# Shaping a nanobody against a sugar phosphatase

The target is D-glycero-beta-D-manno-heptose-1,7-bisphosphate 7-phosphatase from *Mesorhizobium japonicum*. The site is made mostly of loops, with contributions from helices and strands, and mixes charged and hydrophobic side chains.

Target sequence: MADKTGTPHPLTEPGVWIERIGGRVFPPHLPALFLDRDGTINVDTDYPSDPAEIVLRPQMLPAIATANRAGIPVVVVTNQSGIARGYFGWSAFAAVNGRVLELLREEGVFVDMVLACAYHEAGVGPLAIPDHPMRKPNPGMLVEAGKRLALDLQRSLIVGDKLADMQAGKRAGLAQGWLVDGEAAVQPGFAIRPLRDSSELGDLLAAIETLGRDNRS

The binder, a 123-residue nanobody, starts as: QVQLVESGGALVQPGGSLRLSCAASGFTVSTAFMRWYRQAPGKEREWVAGINPGDGSTSYEDSVKGRFTISRDDARNTVYLQMNSLKPEDTAVYYCAAIIIIEGWLWSSRKYWGQGTQVTVSS

Structure prediction before any mutation:
Amino acid sequence: MADKTGTPHPLTEPGVWIERIGGRVFPPHLPALFLDRDGTINVDTDYPSDPAEIVLRPQMLPAIATANRAGIPVVVVTNQSGIARGYFGWSAFAAVNGRVLELLREEGVFVDMVLACAYHEAGVGPLAIPDHPMRKPNPGMLVEAGKRLALDLQRSLIVGDKLADMQAGKRAGLAQGWLVDGEAAVQPGFAIRPLRDSSELGDLLAAIETLGRDNRS
Amino acid sequence: QVQLVESGGALVQPGGSLRLSCAASGFTVSTAFMRWYRQAPGKEREWVAGINPGDGSTSYEDSVKGRFTISRDDARNTVYLQMNSLKPEDTAVYYCAAIIIIEGWLWSSRKYWGQGTQVTVSS
């Protein structure tokens, strides 16, 4: 399916979008900053399907900026069950995605890859697939990004607003997750850090900077 | 206190028209993401249409495009759903919802629901 310019959507299968953004080239074995979209980068307005709905969370921009300066790939991983549910299609997703990327650029920050999974059990038609490997809490999108960018997932971080984001990170073998307005939890091999105020945001920025310094040393 | 009160639900014949109203209090409708949802018996509530704050841009789920129109009357603080060419599959309880941006340490949103109004399309 193509956008208004005639360019095909970057679908690897009917329910999965994988798109490289910009032209940065990374050496292998870098960690990444993984981000959920709705409820993390932008305010969650419940199945956004119109670019005009997008309101960035300005408090999250410093995390993206820090990763950009540190040379760390930034990867967006988003569940988009509104497509399976028939609320909107990939063309509407493309418009919303384009708006998010545009707003980030206006703020002087950028992401390097976007992955989206439309599959959901409550859907209609061929996208009505329960527990699809690419849908969070399954790790498929994170693992796929790791393959395409040759990432060190074990050093990578995920930030999201749902437990499904934390579970996807854990199952993908990431070091830790940061849960917006969540509770701290320590699990074997995976720490969930709360992100509930500006001090804890500062801790996240420090963690990202540490990953960048470790890469350069 | 945010409140949303839907009205206008009725029994109509296939092909008929109906206009639903959602009267809002406790906030200004032009500052919120206003939405209509519907829920048929035994099914999940589904999004139908939305109108955005400010300029009032609108969006619709595929099955209602061209038949339903969402609109906003800022002076009455009310949102409408004009439903034309009604079909039996449009039978549902229709709910108005408001998504309001809450400023704080991290910008967030809260969603408020009305109690619903029944629309029945049958011959």

Every structure and binding effect described here comes from computation rather than measurement. Residues are numbered sequentially along each chain, not by an antibody scheme. Each variant makes one substitution in the incumbent, the best design so far, and is compared with it.

## The CDR2 and CDR3 binding loops

How would binding shift if the binder took on N52→S in CDR2?

Result: It would probably stay about the same. N52 hydrogen-bonds to target D50, whereas serine finds no lasting partner. The pose shifts, and binder R35 gains a salt bridge to target D50 while losing its bond to the backbone of target T45. Gains and losses may cancel, and the incumbent stays.

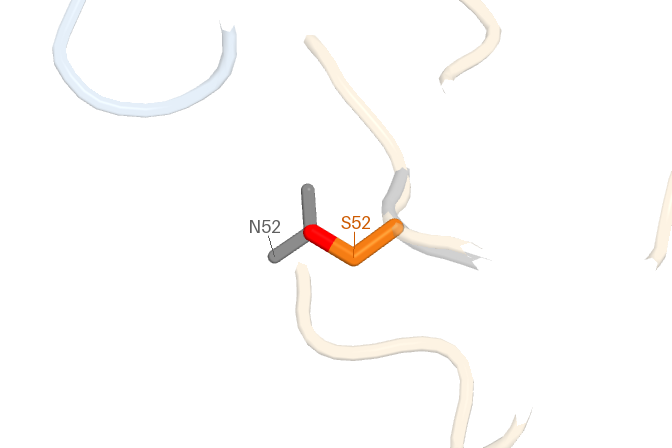
N52→S with the old binder laid onto the new pose; close-ups show the old side chain in gray, the new in orange and any target residues in blue. Here and below, any dashes link polar atoms that lie close in one sampled model; a bond that most other predictions lack is treated as absent in the text.

Suppose G104→N were introduced into CDR3. What would happen to binding?

Result: It would likely improve, and this variant becomes the incumbent. Glycine only grazes target Q59, and asparagine makes no steady contact. Nearby, binder I101 gains packing on target V55, while binder L106 trades packing on target R57 and Q59 for a backbone hydrogen bond to R57 and packing on target D181. Replacing a flexible glycine may help by reshaping the loop.

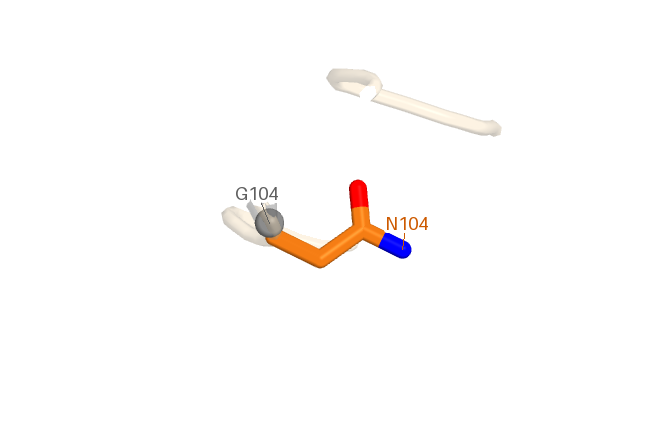
G104→N, with no target residue near enough to draw.

Does the binder hold the target better with P53→R in CDR2?

Result: Yes, predicted binding is better, and the substitution is kept. Proline has no steady contact, and arginine merely brushes target V55. Binder W107 gains packing on target V43 and R57, so the benefit may be indirect; the arginine's own contacts do not explain it.

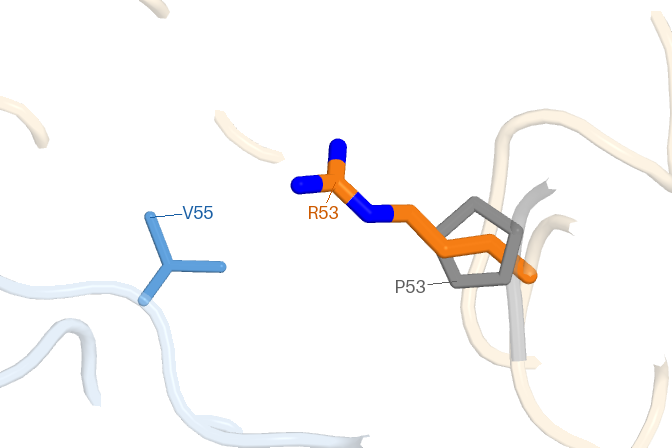
P53→R beside target V55.

## The tip of CDR3

True or false: L106→S strengthens binding.

Result: False; predicted binding is essentially unchanged, so leucine stays. Serine loses the packing on target D181 and R196 but keeps the backbone hydrogen bonds to target R57 and Q59. This suggests that the main chain does much of the work here.

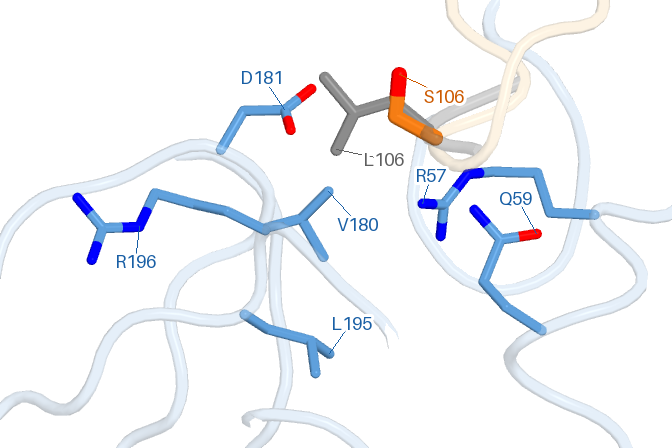
L106→S among target R57, Q59, V180, D181, L195 and R196.

How does W105→N rate as a change to binding?

Result: Very harmful, most likely, and it is dropped. Tryptophan lies against target Q59, L195, R196, D197, S198 and L201, and its backbone hydrogen-bonds to Q59. Asparagine retains only a faint contact with Q59, presumably because a small amide cannot cover the surface that a broad aromatic ring does.

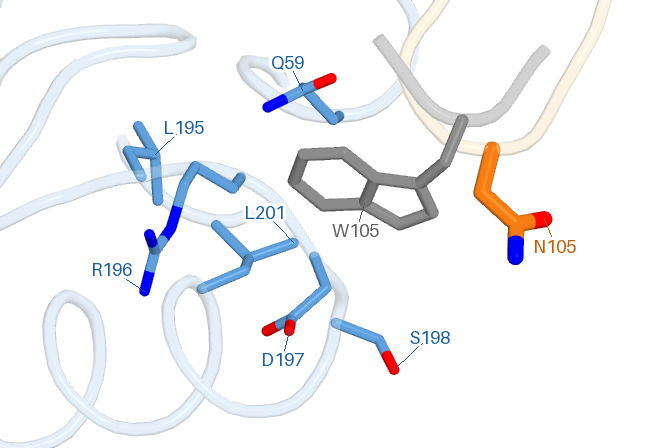
W105→N with target Q59, L195, R196, D197, S198 and L201.

## Around CDR1

Up, down or flat: where does binding go after R35→N?

Result: Sharply down in the prediction, so arginine stays. R35 forms a salt bridge with target E53 and hydrogen-bonds to the backbone of target T45 and D46. With asparagine, the binder cannot be placed reliably. The shorter, neutral side chain probably lacks the reach and charge that this acidic patch calls for.

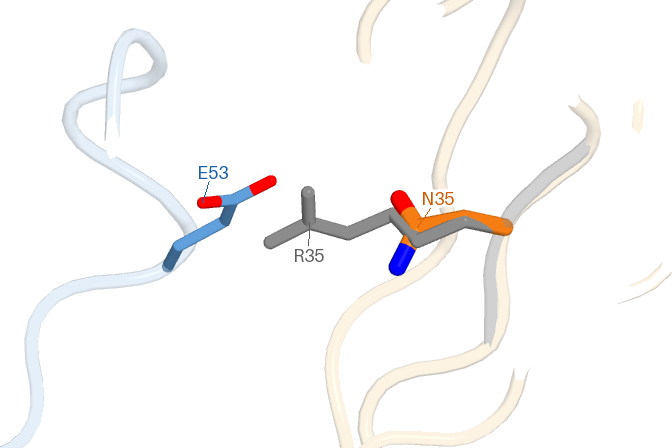
R35→N near target E53, with the old binder laid onto the new pose.

## Along CDR3

How would binding respond to I101→V?

Result: It would likely weaken, and the incumbent stands. Isoleucine spans target V43 and V55, while valine, one carbon smaller, reaches only V43. A new salt bridge from binder R35 to target D46 apparently does not make up for the lost hydrophobic contact.

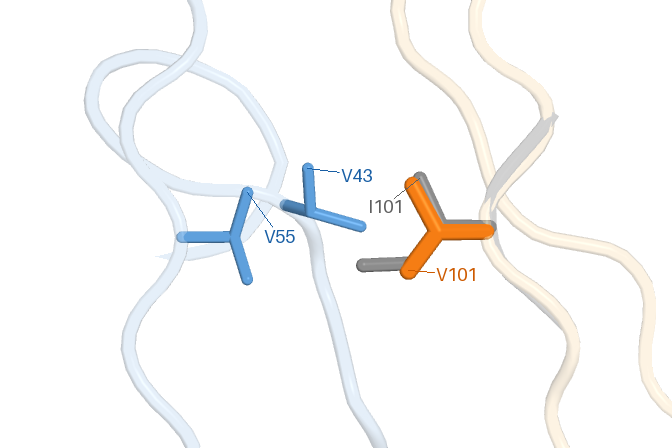
I101→V beside target V43 and V55.

Suppose the binder carried W105→T. What would binding do?

Result: It would probably weaken, so tryptophan remains. Threonine only skims target Q59 and R196, giving up the backbone hydrogen bond and the broad packing. Binder R110 gains a salt bridge to target D181, which may soften the loss, but a small side chain again seems a poor fit.

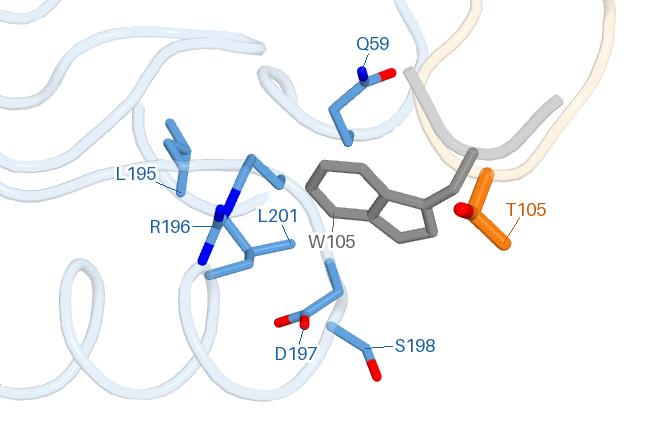
W105→T with target Q59, L195, R196, D197, S198 and L201.

Does the nanobody bind better with I101→L?

Result: No, it is predicted to bind worse, and the variant is set aside. Leucine keeps the contact with target V43 but misses V55, and binder framework residues E46 and W47 lose their hold on target Y87. Since leucine and isoleucine are the same size, shape appears to matter as well as bulk.

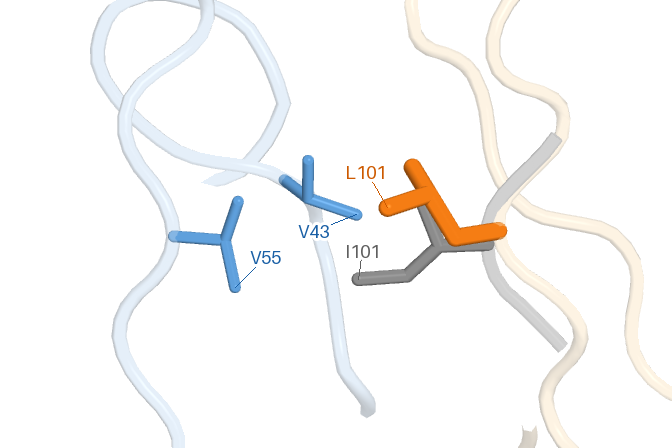
I101→L beside target V43 and V55.

True or false: L106→N tightens binding.

Result: False; modelled binding gets weaker, and leucine is retained. Asparagine preserves the backbone bonds to target R57 and Q59 and the packing on target R196, and it hydrogen-bonds to target D181 where leucine packs. Binder W105 loses its packing on target Q59, but the contacts do not clearly explain why asparagine fares worse than serine.

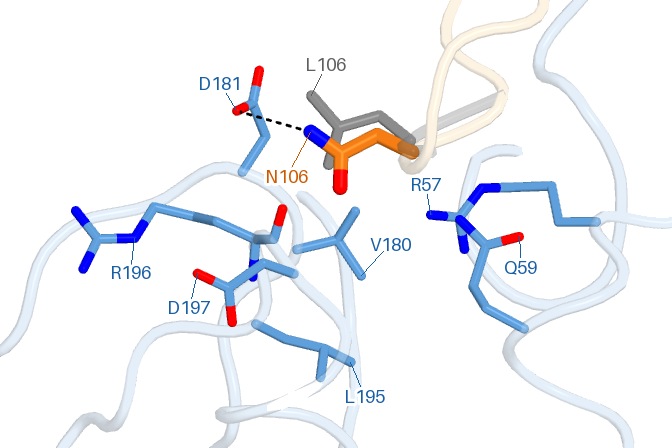
L106→N among target R57, Q59, V180, D181, L195, R196 and D197.

How would you rate the effect of L106→D on binding?

Result: Severely harmful, most likely, and the incumbent is unchanged. Leucine sits against target D181 and R196, whereas the aspartate variant yields no trustworthy pose. Because serine is tolerated, lost packing alone is an unlikely cause. Repulsion from target D181 is a plausible one.

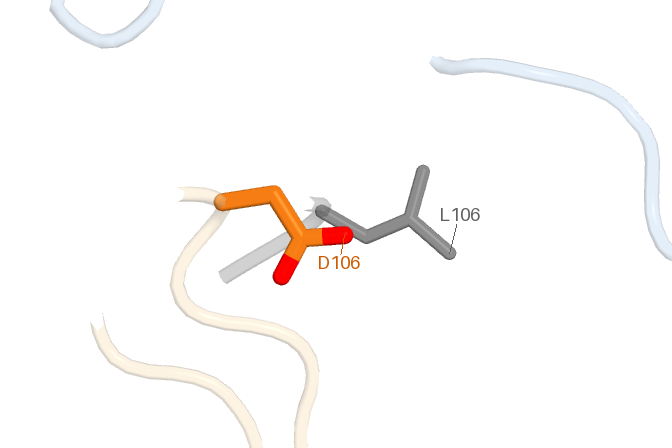
L106→D with the old binder laid onto the new pose and no target residue near enough to draw.

Is binding up, down or flat after S109→L?

Result: Far down, by prediction, so serine stays. S109 hydrogen-bonds to the backbone of target D44, and with leucine the binder's placement becomes uncertain. Leucine has no hydroxyl to make that bond, and its bulk may also crowd the target loop.

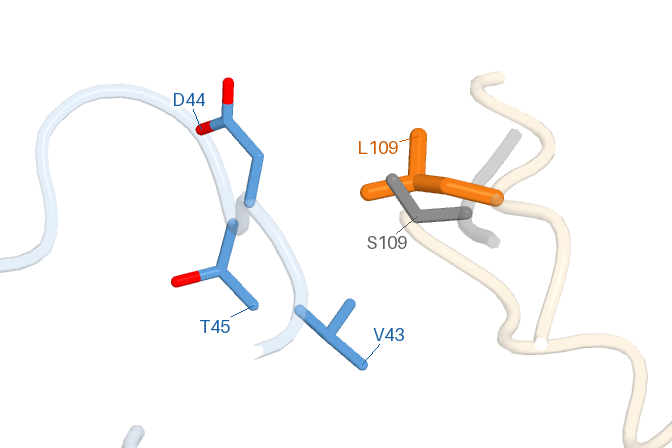
S109→L with target V43, D44 and T45.

## CDR2 and the base of CDR3

How would binding shift with N52→G in CDR2?

Result: It would probably strengthen, and this variant becomes the incumbent. Asparagine hydrogen-bonds to target D50 and rests against target E53; glycine keeps just a light touch on E53. Binder W47 gains packing on target Y47 and binder D62 on target G86, though binder W107 loses target V43. Removing the side chain may let the framework settle closer. Serine brings no such benefit, although it is tested on an earlier incumbent.

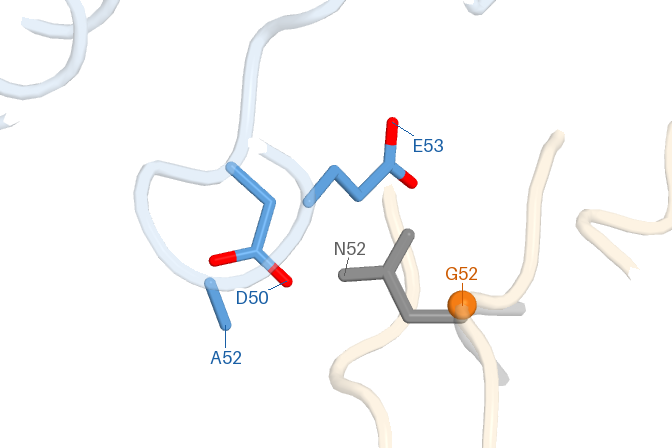
N52→G near target D50, A52 and E53.

Suppose K111→D were made in CDR3. What would become of binding?

Result: It would probably weaken greatly, and lysine is kept. K111 forms a salt bridge with target D46, and the aspartate variant has no dependable pose. Reversing the charge likely turns attraction into repulsion.

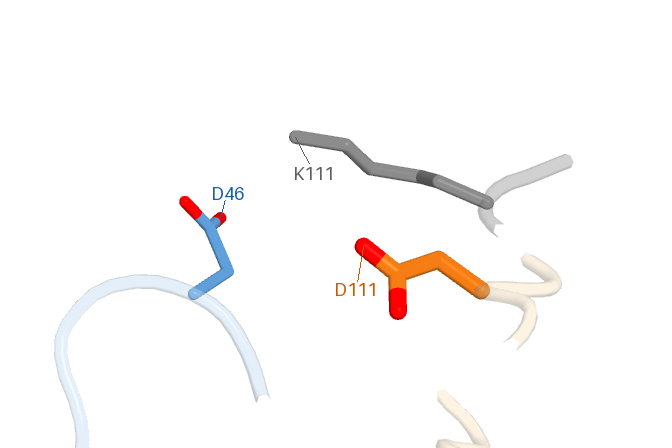
K111→D beside target D46.

## The whole interface

The best design carries G104→N, P53→R and N52→G. Its interface is confidently modelled, and it is predicted to bind far better than the starting design.

Final sequence: QVQLVESGGALVQPGGSLRLSCAASGFTVSTAFMRWYRQAPGKEREWVAGIGRGDGSTSYEDSVKGRFTISRDDARNTVYLQMNSLKPEDTAVYYCAAIIIIENWLWSSRKYWGQGTQVTVSS

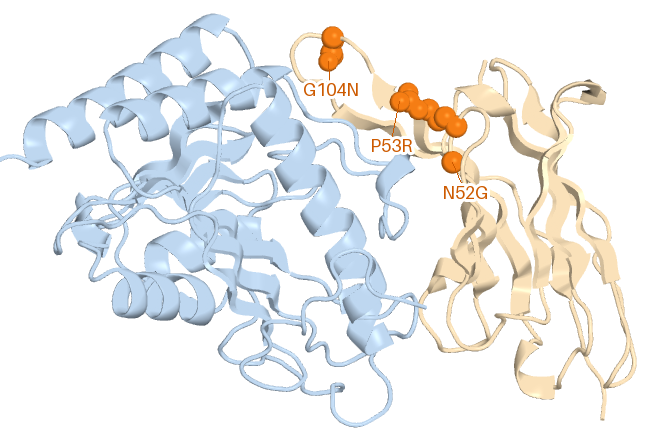
The final complex, with the target in pale blue, the binder in pale orange and the side chains that differ from the start as orange spheres.

The predictions favor a large aromatic side chain at binder position 105, covering target Q59, L195 to S198 and L201, and isoleucine at 101, bridging target V43 and V55. They also favor positive charge facing the target's acids, with binder R35 at target E53 and binder K111 at target D46, and a small hydrogen-bonding residue at 109. Binder position 106 appears to work mainly through its backbone and accepts leucine or serine.

The changes to avoid, by these predictions, are shrinking 105, putting valine or leucine at 101, asparagine or especially aspartate at 106, adding hydrophobic bulk at 109, and giving up the positive side chains at 35 or 111. The computed gains come from binder G52, R53 and N104, which hardly touch the target. What the predictions favor is keeping the anchors and adjusting the loop residues around them.